# Fitting an antibody to a mixed polar and nonpolar site on a PH domain-containing protein

A surface that mixes charged and nonpolar groups poses a difficult chemical problem. Covering its hydrocarbon is usually favorable, but stripping water from nearby charges and backbone groups is costly unless the binder supplies new partners. The target here, a PH domain-containing protein from a Thermoleophilaceae bacterium, presented such a surface across helices, strands and loops. The binder was an antibody Fv.

Target sequence: MDTRTVLGELGDLVEESEEVLDMAAGINAGHDGVIVVTDRRLVFIAPRRKLSLRHDKVTSVEVKGRRLGTRIVVSLPEGRTTFSGIRQRHANDLAELVRERTPAAG

Starting heavy and light sequences: VH: EVQLVESGGGLVKPGGSLKLSCAVSGFTFSKYAMSWIRQTPENRLEWVASIDDDGDDTYYPDSVKGRFTISRDNAKNTLFLQMSSLGSEDTAMYYCARWLNLRGFDPSLGVFRYWGPGTSVTVSS VL: DVQMTQSTSSLSASLGDRVTISCRASQDVLTLVNWYQQKPGGTVKLLIYYAKLLRSGVPSRFSGRGSGTDFSLTITNLEREDIATYFCQQGYDSPWTFGGGTKLEIK

All structures were predicted, and every outcome came from comparing computed interfaces rather than from measurement. Residues are numbered sequentially along each chain. Those labelled heavy or light belong to the antibody, and all others to the target. Each round began from the best design so far, called the parent sequence.

## Round 1: leucine in place of heavy Phe29

When leucine was put in place of heavy Phe29, predicted affinity held. Neither side chain kept in touch with the target from this CDR-H1 position, so exchanging one nonpolar residue for another probably mattered little to the interface. The mutation was not carried forward.

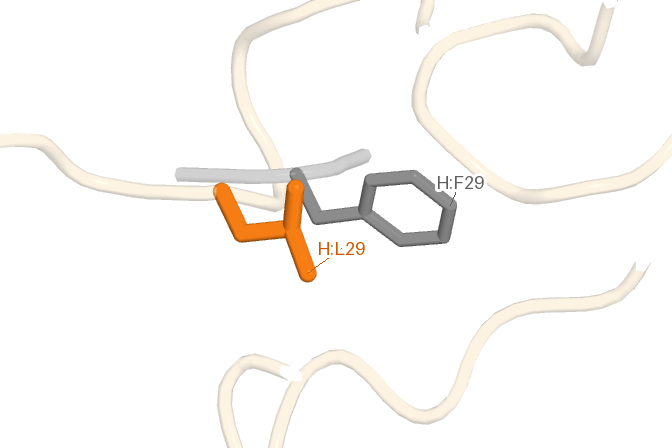
Leucine (orange) in place of heavy Phe29 (gray), with no target residues, blue in other close-ups, near enough to draw. Only one of the repeated predictions is pictured each time, with dashes for its possible hydrogen bonds; only those that persist from model to model count as bonds in the text.

## Round 2: glutamine in place of heavy Lys31, histidine in place of light Lys52

Set against the parent sequence, this double variant was predicted to bind far worse. In the parent, heavy Lys31 in CDR-H1 formed a salt bridge with target Asp93, while light Lys52 in CDR-L2 rested on Gly11 and paired with Asp12.

The variant could not be placed reliably on the target, leaving its contacts unknown. Glutamine is neutral and histidine mostly so, which made lost charge pairing a plausible cause, though neither mutation was tested alone. Both were discarded.

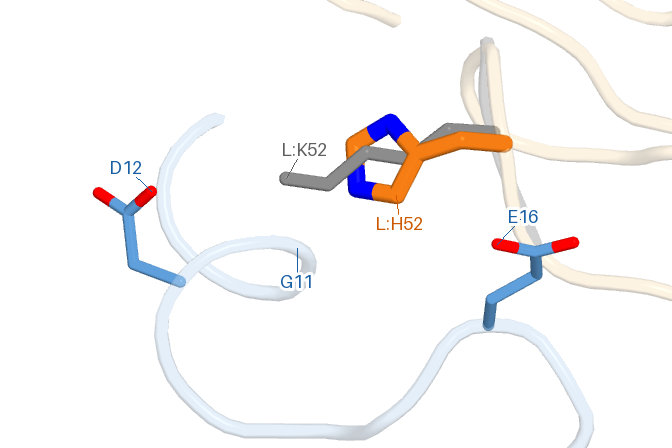
Histidine in place of light Lys52, with target Gly11, Asp12 and Glu16.

## Round 3: lysine in place of light Arg55

Grafting this lysine onto the parent sequence left its modelled grip about the same. The mutation preserved a positive charge in CDR-L2, and neither residue steadily engaged the target. Elsewhere, light Leu30 gained contact with target Thr5, to no evident benefit. The parent was kept.

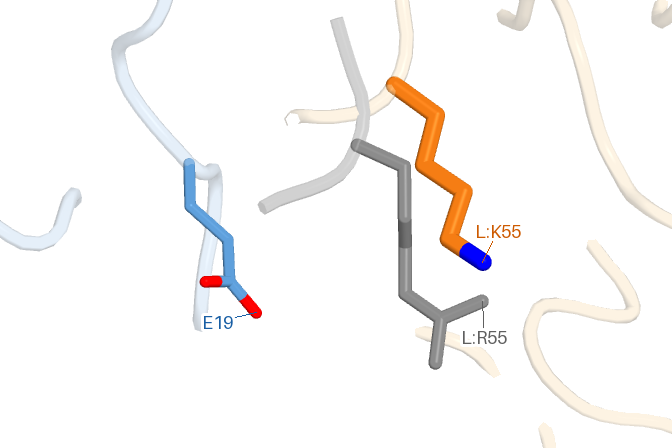
Lysine in place of light Arg55, with target Glu19.

## Round 4: isoleucine in place of light Leu53

The isoleucine variant was predicted to bind about as strongly as the parent sequence. Leucine at this CDR-L2 position lay against Leu10 in a target helix, and isoleucine reached both Leu10 and Gly11. Heavy Asn101 also gained a hydrogen bond to target Asp22. Either aliphatic shape apparently suited the patch, and the added contacts brought no clear advantage. Leucine stayed.

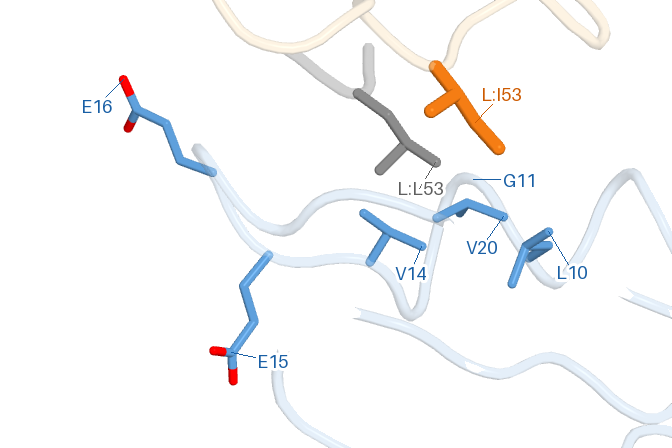
Isoleucine in place of light Leu53, with target residues including Leu10, Gly11 and Val14.

## Round 5: asparagine in place of light Leu30

Once the binder took on this asparagine, the computed result was essentially unchanged binding. The CDR-L1 leucine had leaned on target Arg4, whereas asparagine only grazed Arg4, Thr5 and Gly8. Heavy Arg113 also lost its hydrogen bond to the backbone of target Val20. Neither interaction seemed essential, and the parent sequence stood.

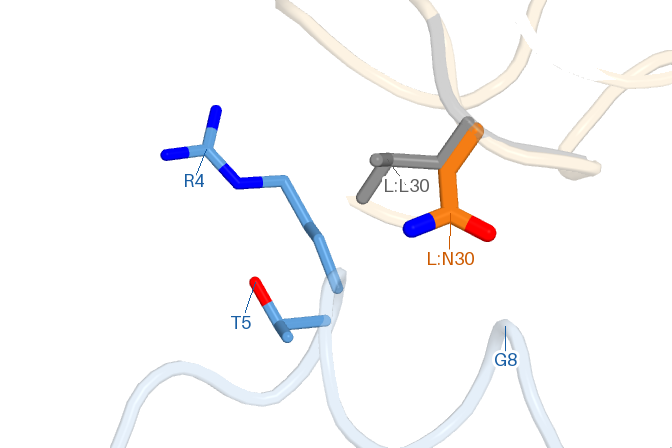
Asparagine in place of light Leu30, with target Arg4, Thr5 and Gly8.

## Round 6: lysine in place of heavy Arg103, leucine in place of heavy Phe105

When these mutations were put into CDR-H3, predicted affinity rose. Heavy Arg103 had touched target His90 and paired with Asp93, but it sat near the similarly charged Arg89. Lysine kept the His90 and Asp93 contacts, avoided Arg89, added a salt bridge to Asp22 and lay against Ala24. Its backbone also hydrogen-bonded to the backbones of Met23 and Ala25 in a target strand.

Heavy Phe105 had made no lasting contact, whereas leucine settled against target Met23, Ala24, Ala25 and Val34. The loop appeared to satisfy the strand's polar groups while covering its nonpolar ones, although the credit could not be divided. Both mutations entered the parent sequence.

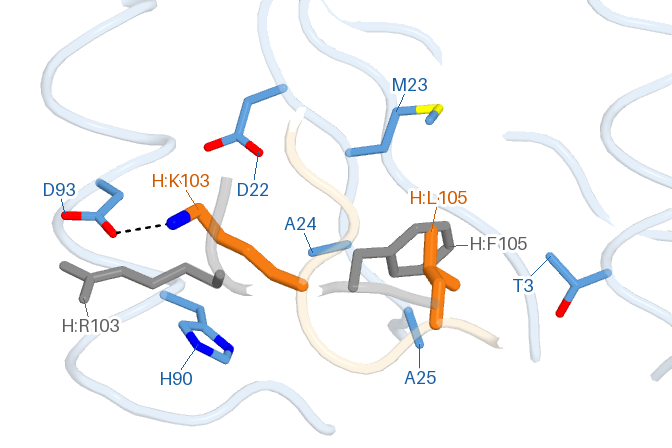
Lysine in place of heavy Arg103 and leucine in place of heavy Phe105, with the old binder overlaid on the new pose near target Asp22 to Ala25, His90 and Asp93.

## Round 7: aspartate in place of heavy Ser30, arginine in place of light Leu54

Compared with the parent sequence, this variant's predicted binding was worse. Heavy Ser30 in CDR-H1 had only brushed target Arg89, and aspartate gave it a salt bridge and a backbone hydrogen bond. In CDR-L2, light Arg54 kept leucine's backbone hydrogen bond with target Glu16 and added a salt bridge to it.

These contacts did not explain the decline, though exposed charge pairs often fail to repay the cost of displacing water. Neither mutation was kept.

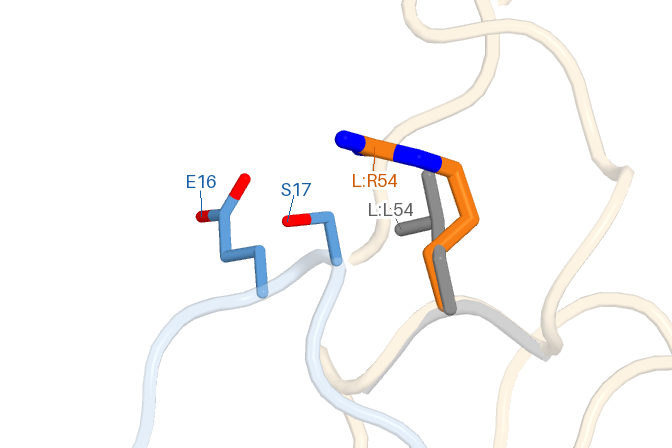
Arginine in place of light Leu54, with target Glu16 and Ser17.

## Round 8: tyrosine in place of heavy Asp53

Grafting tyrosine into CDR-H2 loosened the parent sequence's predicted grip. Heavy Asp53 had formed a salt bridge with target Arg89. Tyrosine instead lay against Arg89 and hydrogen-bonded to Arg87 and His90. A bulky neutral ring apparently served this basic patch less well than a compact negative charge, and aspartate remained.

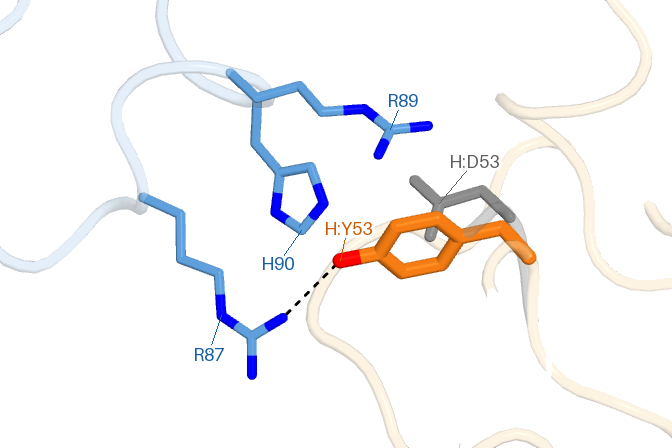
Tyrosine in place of heavy Asp53, with target Arg87, Arg89 and His90.

## Round 9: arginine in place of both heavy Lys103 and light Lys52, leucine in place of light Tyr92

This variant was predicted to bind far less strongly than the parent sequence. Heavy Arg103 still paired with target Asp93, but it lost the Asp22 salt bridge and the backbone bonds to Met23 and Ala25, and again approached Arg89. Light Arg52 gained a salt bridge with target Asp12 and a hydrogen bond to the Gly11 backbone. In CDR-L3, light Leu92 touched target Arg4 but lacked the backbone hydrogen bond seen with tyrosine.

Lost strand pairing was a likely contributor, consistent with round 6, but the light mutations could also have mattered. All were dropped.

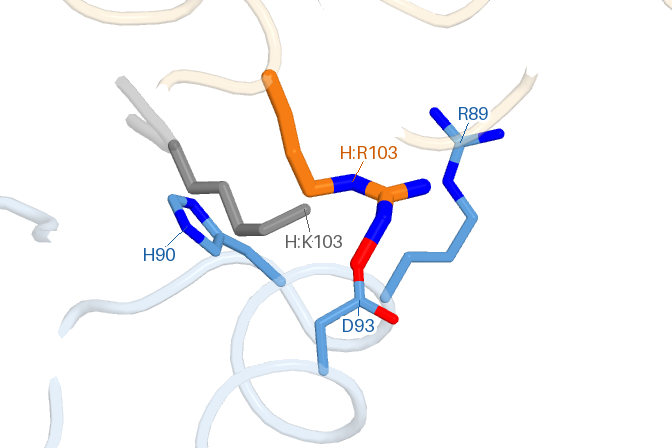
Arginine in place of heavy Lys103, with the old binder overlaid on the new pose near target Arg89, His90 and Asp93.

## Round 10: proline in place of heavy Gly104, tyrosine in place of heavy Arg113, serine in place of light Trp96

When the binder took on these mutations, the result was improved predicted binding. In CDR-H3, proline merely skimmed target Ala25, as glycine had. Heavy Arg113 had paired with target Glu19 and hydrogen-bonded to the Val20 backbone, while tyrosine scarcely reached Glu19. Neither tryptophan nor serine at light position 96, in CDR-L3, held a target contact.

Light Lys52 regained its salt bridge with target Asp12, but the contacts offered no clear explanation overall. Proline restricts backbone motion and may have steadied the loop, an untested possibility. All three mutations joined the parent sequence.

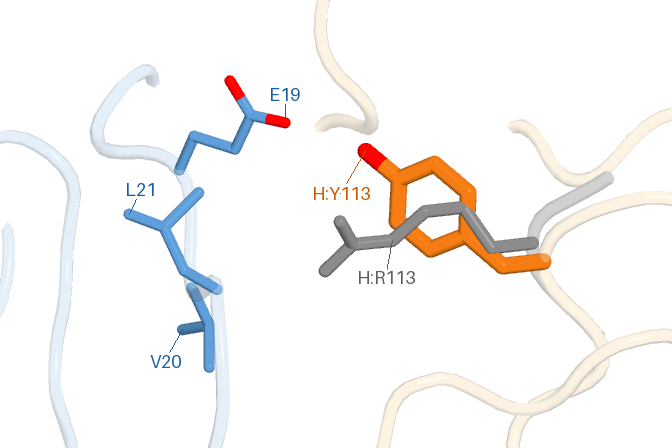
Tyrosine in place of heavy Arg113, with target Glu19, Val20 and Leu21.

## Round 11: aspartate in place of heavy Leu109

When aspartate was put at this CDR-H3 position, predicted affinity fell sharply. Leucine had rested against Thr3 and Arg4 in the target's first helix, whereas aspartate found no steady partner. Contacts shifted elsewhere too, with heavy Leu100 leaving target Met23 and heavy Lys31 losing a salt bridge to Glu96. A charge that favors water probably disturbed both local packing and the loop's seating. Leucine was retained.

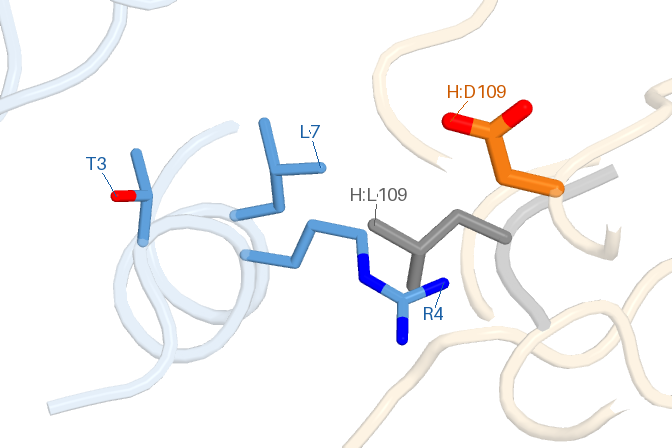
Aspartate in place of heavy Leu109, with target Thr3, Arg4 and Leu7.

## Round 12: serine in place of heavy Asp53, proline in place of light Leu32

Weighed against the parent sequence, this variant's computed binding was far worse. Heavy Ser53 lost aspartate's salt bridge to target Arg89 and hydrogen bond to His90. In CDR-L1, light Leu32 had covered target Arg4 and Leu7, while proline met Gly8 instead. Heavy Lys103 also lost its pairing with target Asp22. Either mutation could have caused the damage, and neither was kept.

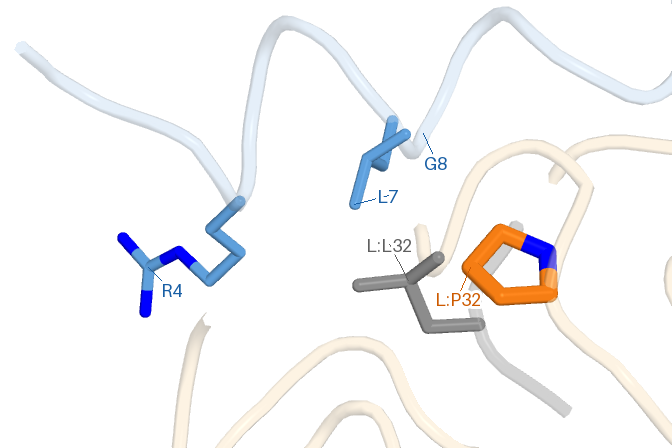
Proline in place of light Leu32, with target Arg4, Leu7 and Gly8.

## Round 13: serine in place of heavy Asp53

Grafting this serine alone onto the parent sequence greatly loosened its modelled grip. Serine made only glancing contact with target Arg89 and His90. Removing aspartate relieved a close approach to the similarly charged target Asp93, but the lost salt bridge and hydrogen bond apparently mattered more.

This mutation therefore sufficed for a large loss, leaving the effect of the previous round's proline unresolved. The parent was unchanged.

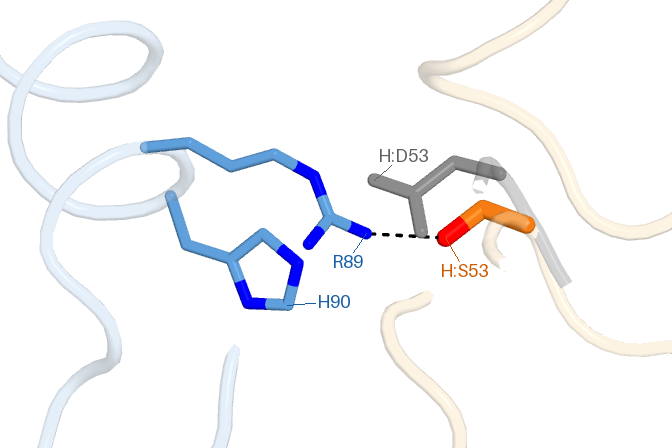
Serine in place of heavy Asp53, with target Arg89 and His90.

## Round 14: valine in place of heavy Trp99

The valine variant was predicted to bind more strongly than the parent sequence. Neither residue, at the start of CDR-H3, made sustained contact with the target. Further along the loop, heavy Leu102 gained contact with target Ala24 and Val34, and heavy Pro104 with Arg87. Meanwhile, heavy Asn101 lost its contacts with target Asp22 and Met23, and heavy Leu109 left Arg4.

The benefit thus seemed indirect, perhaps because a smaller side chain let the loop settle differently. Valine was carried forward.

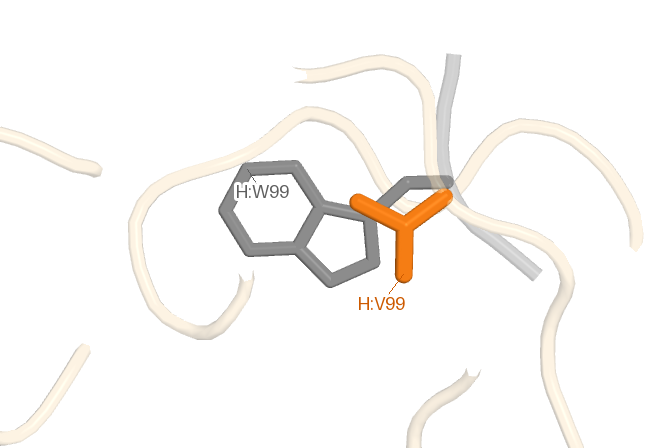
Valine in place of heavy Trp99, with no target residue near enough to draw.

## Round 15: isoleucine in place of heavy Lys103, glutamine in place of light Leu53

Once the binder took on this pair, the result was a large predicted loss of binding. Heavy Ile103 touched only target His90, giving up lysine's salt bridges and backbone bonds. Light Gln53 exchanged leucine's packing against target Leu10, Gly11 and Val14 for a hydrogen bond to the Glu15 backbone.

Removing a positive charge beside acids and placing an amide on a nonpolar patch were both plausible mismatches, but their effects were not separated. Both mutations were rejected.

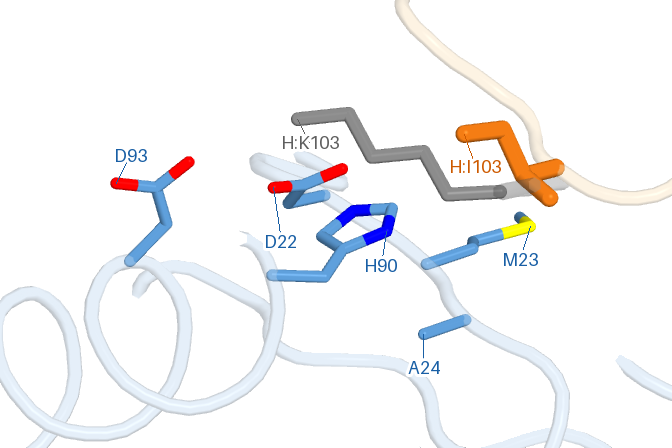
Isoleucine in place of heavy Lys103, with target Asp22, Met23, Ala24, His90 and Asp93.

## The final design

The best design emerged from round 14 and was predicted to bind far better than the start, with a confidently modelled interface. It carried heavy Val99, Lys103, Pro104, Leu105 and Tyr113, together with light Ser96.

Final sequences: VH: EVQLVESGGGLVKPGGSLKLSCAVSGFTFSKYAMSWIRQTPENRLEWVASIDDDGDDTYYPDSVKGRFTISRDNAKNTLFLQMSSLGSEDTAMYYCARVLNLKPLDPSLGVFYYWGPGTSVTVSS VL: DVQMTQSTSSLSASLGDRVTISCRASQDVLTLVNWYQQKPGGTVKLLIYYAKLLRSGVPSRFSGRGSGTDFSLTITNLEREDIATYFCQQGYDSPSTFGGGTKLEIK

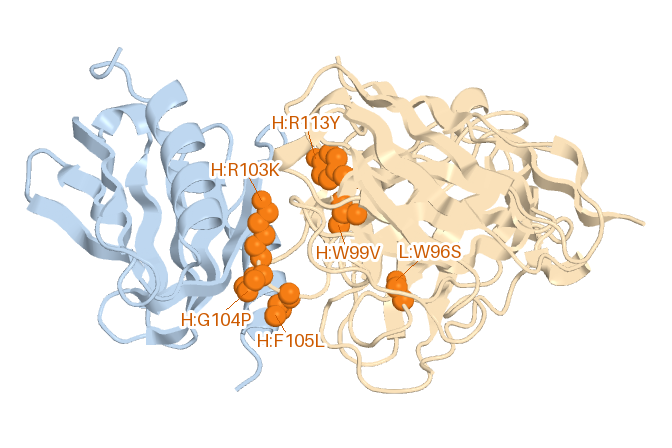
The final complex, with the target pale blue, the binder pale orange and side chains that differ from the start as orange spheres.

## What this target wants from a binder

The predictions favored precisely placed charges. The clearest case was aspartate at heavy 53, facing target Arg89, where both neutral replacements did worse. Lysine at heavy 103 also appeared favored, bridging target Asp22 and Asp93 while its backbone paired with the strand, though it was never varied alone. The lysines at heavy 31 and light 52, finally paired with target Glu96 and Asp12, had support only jointly.

Around those charges, the predictions favored aliphatic packing. Heavy Leu100 and Leu102 covered the region around target Met23 in the final model, and leucine or isoleucine at light 53 suited target Leu10. Loop shape seemed to matter too: valine outperformed tryptophan at heavy 99 without steadily touching the target.

The predictions argued against tyrosine or serine at heavy 53, aspartate at heavy 109 and, less directly, arginine or isoleucine at heavy 103. They also discouraged adding salt bridges for their own sake, since a variant could gain them and still be expected to bind worse.